Q: The target is a LytTR family DNA-binding domain-containing protein from an unclassified Paenibacillus.

Target sequence: MDHIVVTNDIHATGGLILVKVDEILYFKSRMEKMHIKIVTSTADFDAMGSIKYWIDMMNNSGHRFKLIDRGTVVNVSKIAGINEREKTLMFAGRNTGNECTIAFHRYRQVRDELLELNNRICVI

Starting binder sequence: DEAGPWETVTVIAPHPKTGKPMRVPLRVRELFSKPDIARFGKPPVELEPVGDEEDPNEILAAFYAANQ

In silico complex, binder last:
């Protein structure tokens, strides 16, 4: 079972926290240079590194993460649904609002790729 | 009762010299006395190397230094 080490904020004031890769729903770039927000079903965490660094590290380690919009990368296996009207992804157990919106100009391509990678996704 | 048992886990981290992702076995234990559990749903951890050759703090420090 693969883990990553993250922090509870960008200043690392609360020490180190272990997160299982399978708990990660998605990650987003932060305005702080070289930081990402890592989103799980229960809480958000911070880690250093770029979106490109993190997606490459995860995918080269045998996981499946996909860029859906500028600065947003999702764990494909965790997607429960796609809202066709709003072009947003949905995850079980957490309301993510509009944080996981597929880039409008690439919507059909990304949706079709996600459905091919995870046939359990429900399009609503 | 402030700390859980030591367990070995696999962490994905960059190799300190090459920067390539590697799986690193580490000994970890959870620290339960901290109020951060209520804030984040997870206790912070203490890390130790497995074996004598690699210090997990050096691996993690090299990771953060390489990303600055």
């Amino acid at each position: 079972m693969d883990h990553i080490v993250v922090t509870n904020d960008i200043h690392a004031t609360g020490g180190l926290i272990l997160v299982k890769v399978d708990e990660i729903l998605y990650f987003k770039s932060r305005m702080e240079k070289m930081h990402i927000k890592i989103v799980t079903s229960t809480a958000d965490f911070d880690a250093m590194g770029s979106i490109k660094y993190w997606i490459d590290m995860m995918n080269n380690s045998g996981h499946r993460f996909k860029l859906i919009d500028r600065g947003t990368v999702v764990n494909v296996s965790k997607i429960a649904g796609i809202n066709e009207r709003e072009k947003t992804l949905m995850f079980a157990g957490r309301n993510t609002g509009n944080e996981c919106t597929i880039a409008f100009h690439r919507y059909r391509q990304v949706r079709d790729e996600l459905l091919e990678l995870n046939n359990r996704i429900c399009v609503i | 009762d402030e700390a859980g048992p030591w367990e070995t886990v696999t962490v994905i981290a960059p190799h300190p010299k090459t920067g390539k992702p590697m799986r690193v076995p580490l000994r970890v234990r959870e620290l339960f006395s901290k109020p951060d559990i209520a804030r984040f749903g997870k206790p912070p951890v203490e890390l130790e190397p497995v074996g004598d050759e690699e210090d997990p703090n050096e691996i993690l420090a090299a990771f953060y230094a390489a990303n600055q």

A: All structures and binding effects discussed here are computed predictions, not measurements.

Q: The first trial is V45A. Val45, on the binder's third strand, packs against the target's Leu16 and shares a backbone hydrogen bond with it. What does alanine do?

A: It is predicted to diminish binding, so the starting design remains the running best. Ala45 keeps the hydrogen bond but packs against the target's Leu18 instead. New contacts from the binder's second helix to the target's Trp54 and Val5 do not compensate. A lone methyl group probably covers this hydrophobic patch less well than branched valine.

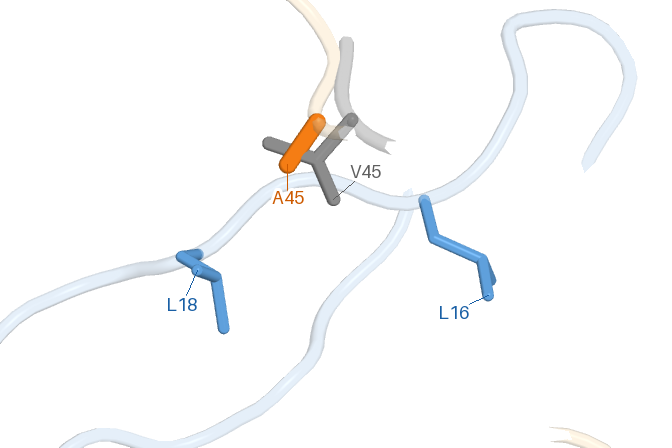
V45A beside the target's Leu16 and Leu18, with the old side chain gray, the new one orange and target residues blue. Each close-up shows one of several predicted models, with close polar atoms joined by dashes; some don't hold up in repeat predictions, and the text doesn't count them.

Q: Arg23, on the binder's second strand, packs and forms a salt bridge with the target's Asp2, and hydrogen-bonds to the backbone of its Ser61. What about R23M?

A: The mutation is expected to hurt, and arginine stays. The variant has no reliably predicted placement on the target. Methionine is long but offers neither a positive charge nor a side-chain hydrogen-bond donor, which suggests that arginine's polar tip matters here.

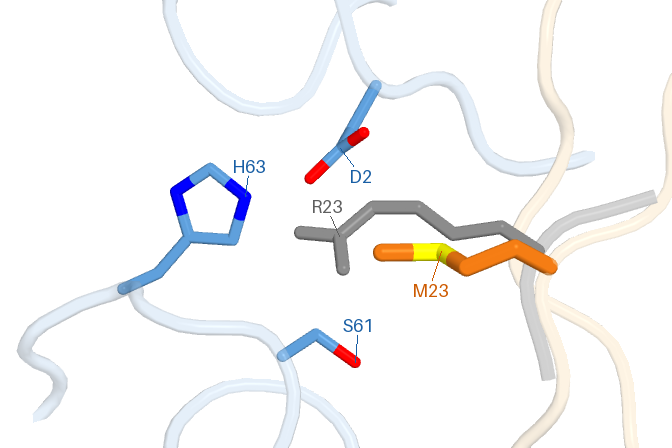
R23M with the target's Asp2, Ser61 and His63.

Q: The binder's loop residue Pro44 only grazes the target's Gly14, Leu16 and Ile17. How does P44K fare?

A: Predicted binding is about the same, and proline is retained. Lys44 hydrogen-bonds to the backbone of the target's Gly14 and packs against its Gly15 and Ile17, with further contacts appearing elsewhere. These bring no evident gain, perhaps because pinning down a flexible lysine has its own cost.

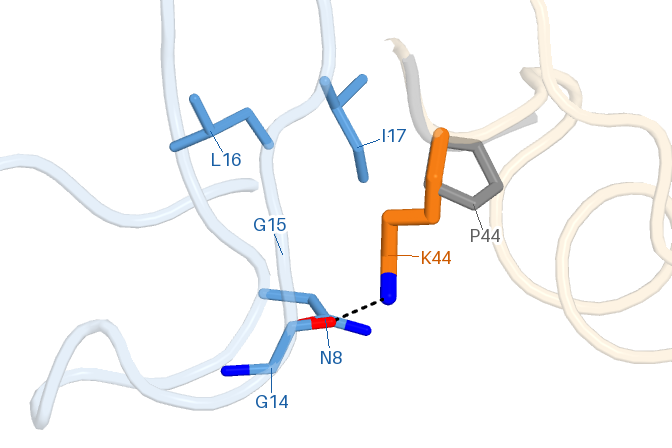
P44K with the target's Asn8, Gly14, Gly15, Leu16 and Ile17.

Q: Next is L60F/Q68F. Leu60, in the binder's second helix, has no consistent target contact, and its terminal Gln68 just brushes the target's Met48. What happens?

A: The pair is expected to make little difference and is not kept. Phe60 reaches the target's Val5, and Phe68 rests on its Met48. Aromatic rings suit such nonpolar partners, so the contacts do not explain the lack of gain.

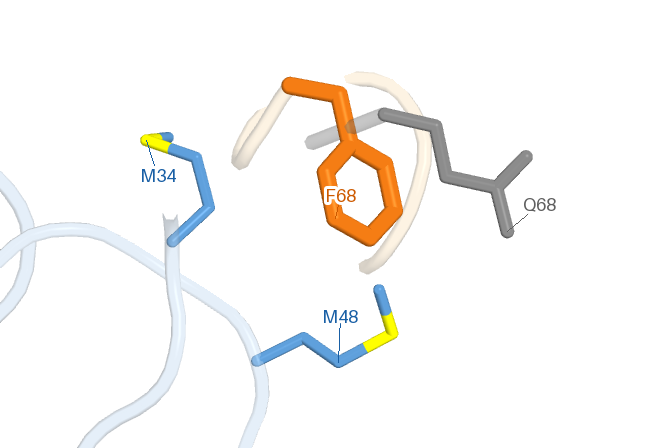
Q68F with the target's Met34 and Met48.

Q: Asn67, near the end of that binder helix, packs against the target's Met48. What comes of N67S?

A: The running best stands, with predicted binding essentially unchanged. Ser67 lies against the target's Leu16 instead, suggesting that the Met48 contact is dispensable.

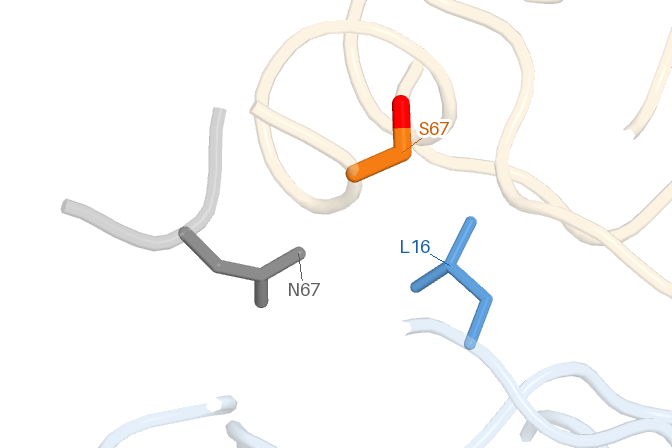
N67S near the target's Leu16, with the old binder superimposed on the new pose.

Q: Now I12K/F40W. Ile12, on the binder's first strand, packs against the target's Asp2, Met57, Met58 and Ser61 and pairs its backbone with the target's His3. Phe40, in the binder's first helix, rests on the target's Asn8. What is the outcome?

A: Together they are predicted to diminish binding sharply, and both are dropped. No dependable bound arrangement emerges. Lysine would put a charge against methionines, and tryptophan might crowd its site, but this trial cannot separate the two effects.

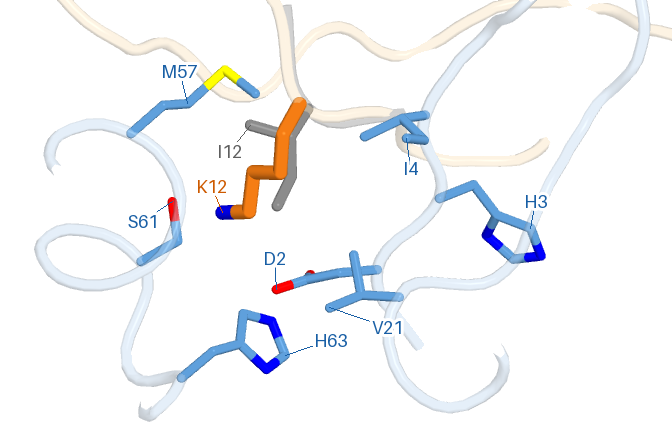
I12K with the target's Asp2, His3, Ile4, Val21, Met57, Ser61 and His63.

Q: Asp36, in the binder's first helix, makes no persistent contact with the target. What does D36S do?

A: It is expected neither to help nor to hurt, so aspartate remains. Ser36 also stays clear of the target, although the binder's Phe63 picks up a contact with the target's Trp54. The negative charge seems to matter little.

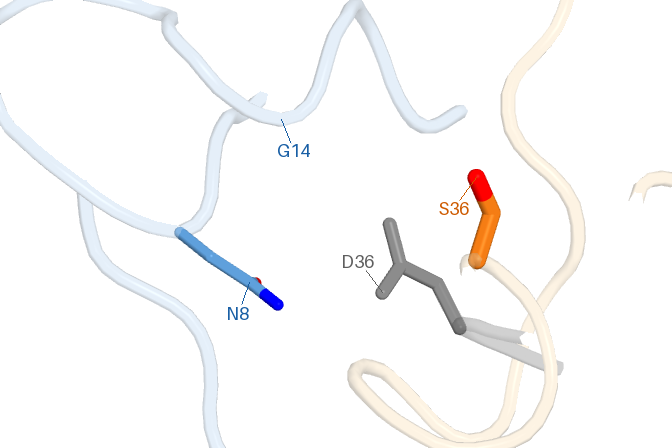
D36S with the target's Asn8 and Gly14.

Q: In the starting design, the binder's Phe63 sits in the second helix without a stable target contact. What about F63L?

A: This mutation is predicted to boost binding and gives a new running best. Leu63 packs against the target's Val5, and the binder's Asn67 gains a contact with the target's Leu16. The smaller aliphatic side chain may let the helix settle against these hydrophobic residues.

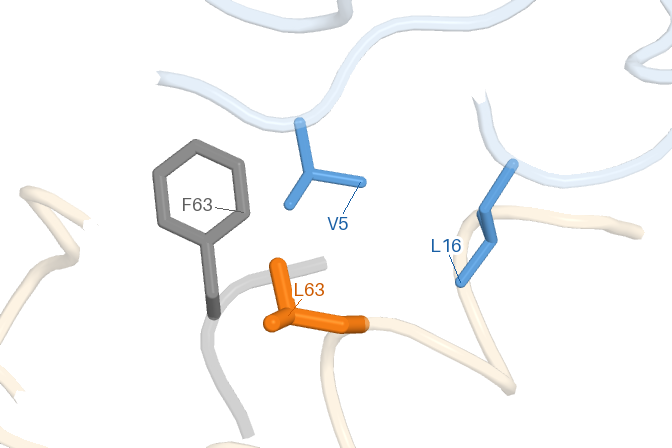
F63L with the target's Val5 and Leu16, the old binder overlaid on the new pose.

Q: With Leu63 in place, the trial is I12H, at the binder isoleucine that lies against the target's Asp2, Met57, Met58 and Ser61. How does histidine do?

A: It is expected to hurt badly, and Ile12 stays. The variant cannot be placed on the target with confidence. A flat, polar ring is probably a poor substitute for a branched hydrocarbon beside the methionines. The same preference could account for I12K/F40W, though the tryptophan's part remains unknown.

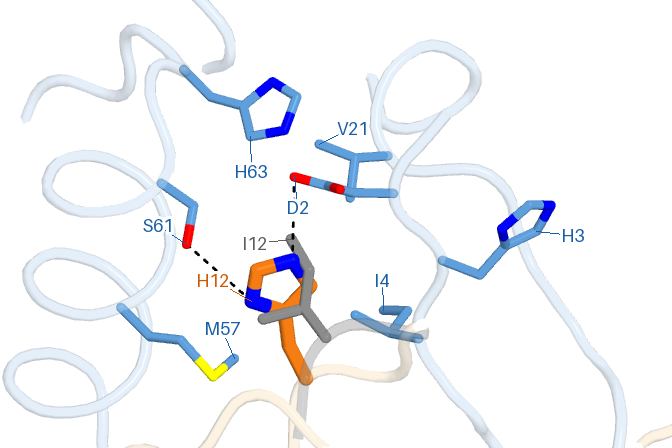
I12H with the target's Asp2, His3, Ile4, Val21, Met57, Ser61 and His63.

Q: Pro56, in the binder's second helix, has no regular contact with the target. What is the prediction for P56A?

A: Alanine is expected to help, and it joins Leu63 in the running best. Ala56 makes no steady target contact either, and the binder's Pro14 loses its packing against the target's Tyr53. The contacts do not explain the gain, though alanine may change how the helix forms or sits.

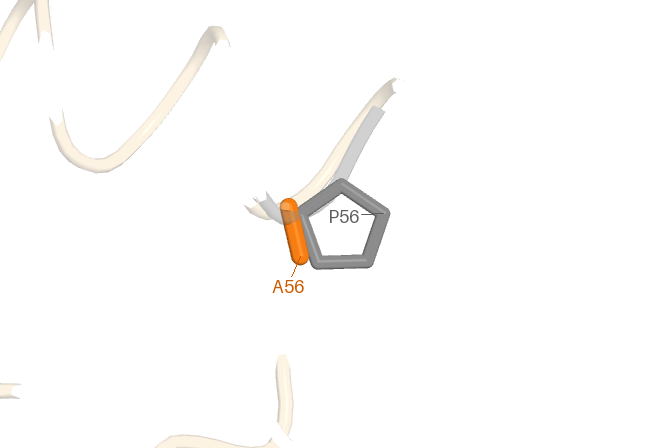
P56A, with no target residue near enough to be drawn.

Q: Arg39, in the binder's first helix, also lacks a lasting target contact. What follows from R39Q?

A: No real change in binding is predicted, and the mutation is set aside. Gln39 likewise finds no steady partner, so this charge appears to contribute little to the interface.

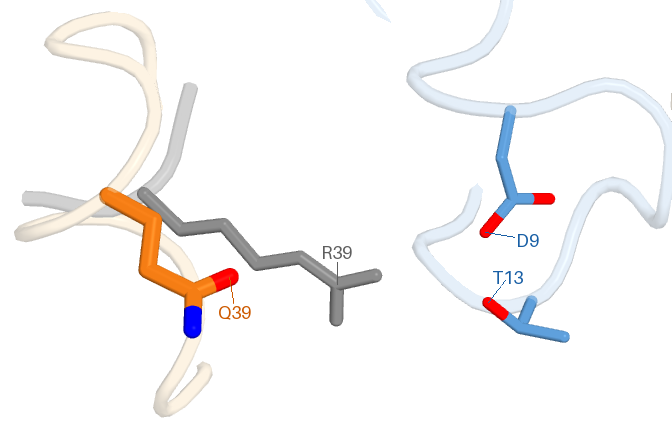
R39Q with the target's Asp9 and Thr13.

Q: Consider V45L/L63I. The binder's Val45 packs and pairs its backbone with the target's Leu16, while its Leu63 packs against the target's Val5. What do these mutations do?

A: They are predicted to diminish binding greatly, and neither is carried forward. Leu45 touches the target's Leu16, Ile17 and Leu18 but loses the backbone hydrogen bond, while Ile63 touches the target's Val5 and Leu16. The binder's Phe40 leaves the target's Asn8, and its Lys42 loses both packing on the target's Val19 and a salt bridge to its Glu23. Added hydrophobic contact seems to come at the expense of alignment, though either mutation could be responsible.

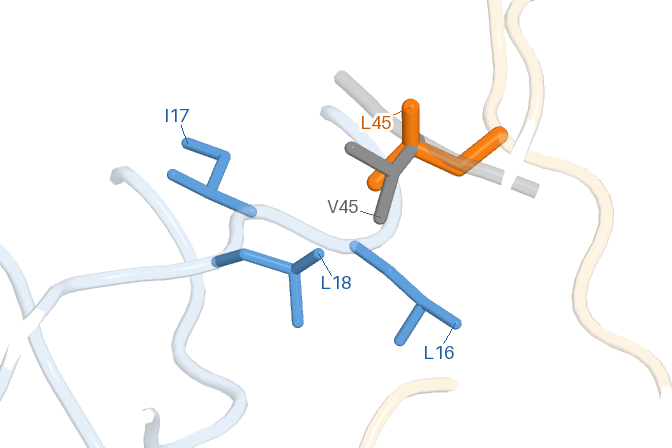
V45L with the target's Leu16, Ile17 and Leu18.

Q: Leu47, on the binder's third strand, packs against the target's Leu16. How does L47K turn out?

A: Lysine is expected to hurt severely, so leucine is kept. The predictions give no trustworthy pose for this variant. The likely problem is a charge pressed into a hydrophobic patch, where it would shed water without finding a partner.

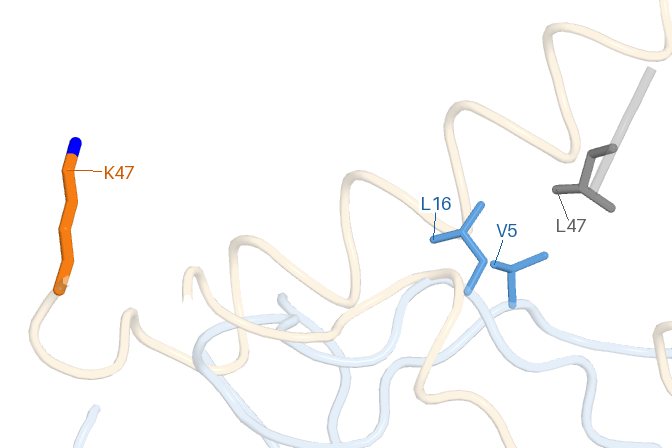
L47K with the target's Val5 and Leu16, the variant superimposed on the earlier design's pose.

Q: In F32P/L60V, neither the binder's loop residue Phe32 nor its helix residue Leu60 starts with a consistent target contact. What is the result?

A: The pair is predicted to boost binding, and both enter the running best. Pro32 and Val60 have no steady target contacts either, so any explanation is indirect. Proline might stiffen the loop, or valine might adjust the helix's packing, but neither can be credited alone.

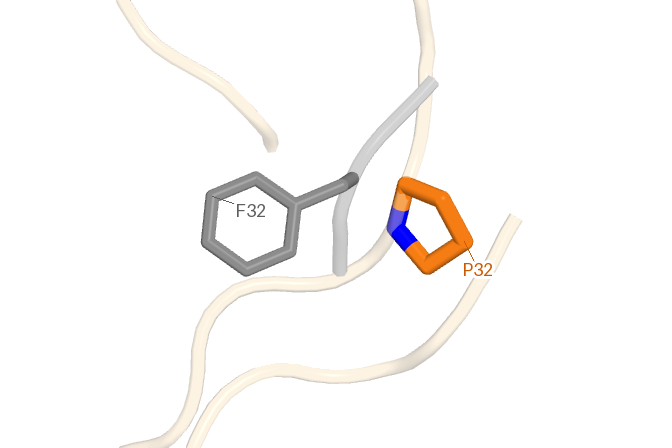
F32P, with no target residue close enough to show.

Q: The binder's Val45 now packs against the target's Leu16 and Leu18, still with its backbone hydrogen bond to Leu16. What about V45I?

A: Predicted binding holds about level, and valine stays. Ile45 preserves those interactions and adds the target's Ile17, while the binder's Val28 loses contact with the target's Leu18. Like valine, isoleucine branches at the beta carbon and favors strands. That may be why it is tolerated when the alanine and leucine variants fare worse, although the latter also carries L63I.

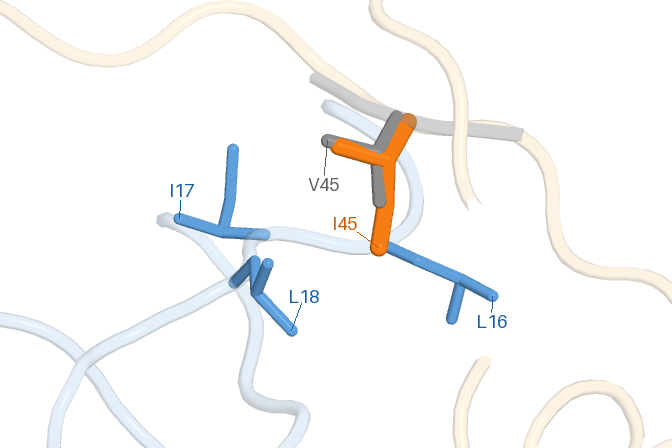
V45I with the target's Leu16, Ile17 and Leu18.

Q: The next trial is P14Y/D36E. Pro14, on the binder's first strand, skims the target's Tyr53 and Met57, and the binder's Asp36 now hydrogen-bonds to the target's Asn8. What happens?

A: Binding is expected to stay much the same, and the pair is not adopted. Tyr14 packs against the target's Tyr53 and Met57 and hydrogen-bonds to their backbones, while Glu36 loses the bond to Asn8. A gain and a loss may cancel, or both may be minor.

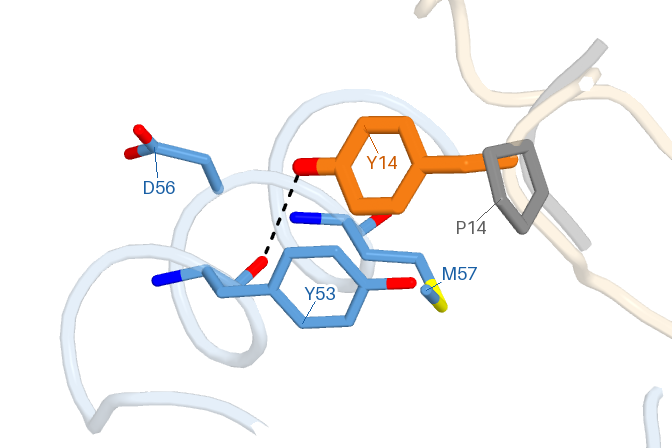
P14Y with the target's Tyr53, Asp56 and Met57.

Q: Which design is best overall?

A: The one carrying F32P/P56A/L60V/F63L. It has a confidently modelled interface and is predicted to bind far better than the starting design.

Final binder sequence: DEAGPWETVTVIAPHPKTGKPMRVPLRVRELPSKPDIARFGKPPVELEPVGDEEDANEIVAALYAANQ

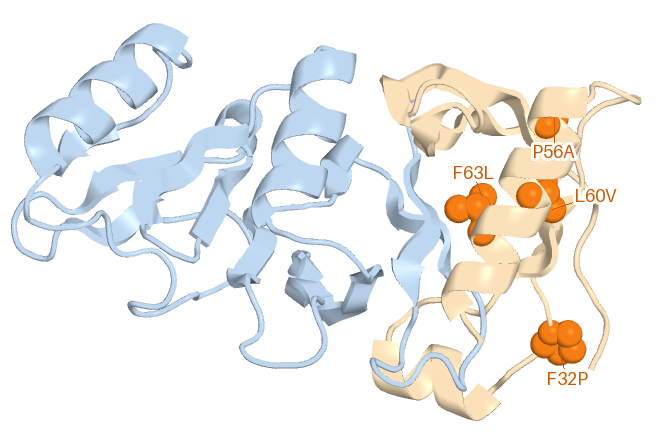
The whole final complex, with the target pale blue, the binder pale orange and side chains that differ from the start as orange spheres.

Q: What does this target want from a binder?

A: The predictions favor backbone pairing, from binder positions 10 and 12 to the target's His3 and from position 45 to its Leu16, with well-fitted aliphatic side chains around it. That means isoleucine at binder position 12 against the target's Met57 and Met58, valine or isoleucine at 45 against its Leu16 and Leu18, and leucines at 47 and 63 by its Val5.

Positive charge is favored where it has a partner, as with the binder's Arg23 at the target's Asp2. The binder's Lys42 also bridges to the target's Glu23, though it is never mutated here.

The predictions argue against polar or charged side chains at binder positions 12 and 47, removing the charge at 23, shrinking 45, and changes that disrupt backbone pairing. Extra peripheral contacts bring little, whereas positions off the interface deserve attention: Ala56 and the Pro32/Val60 pair improve predicted binding without steadily touching the target.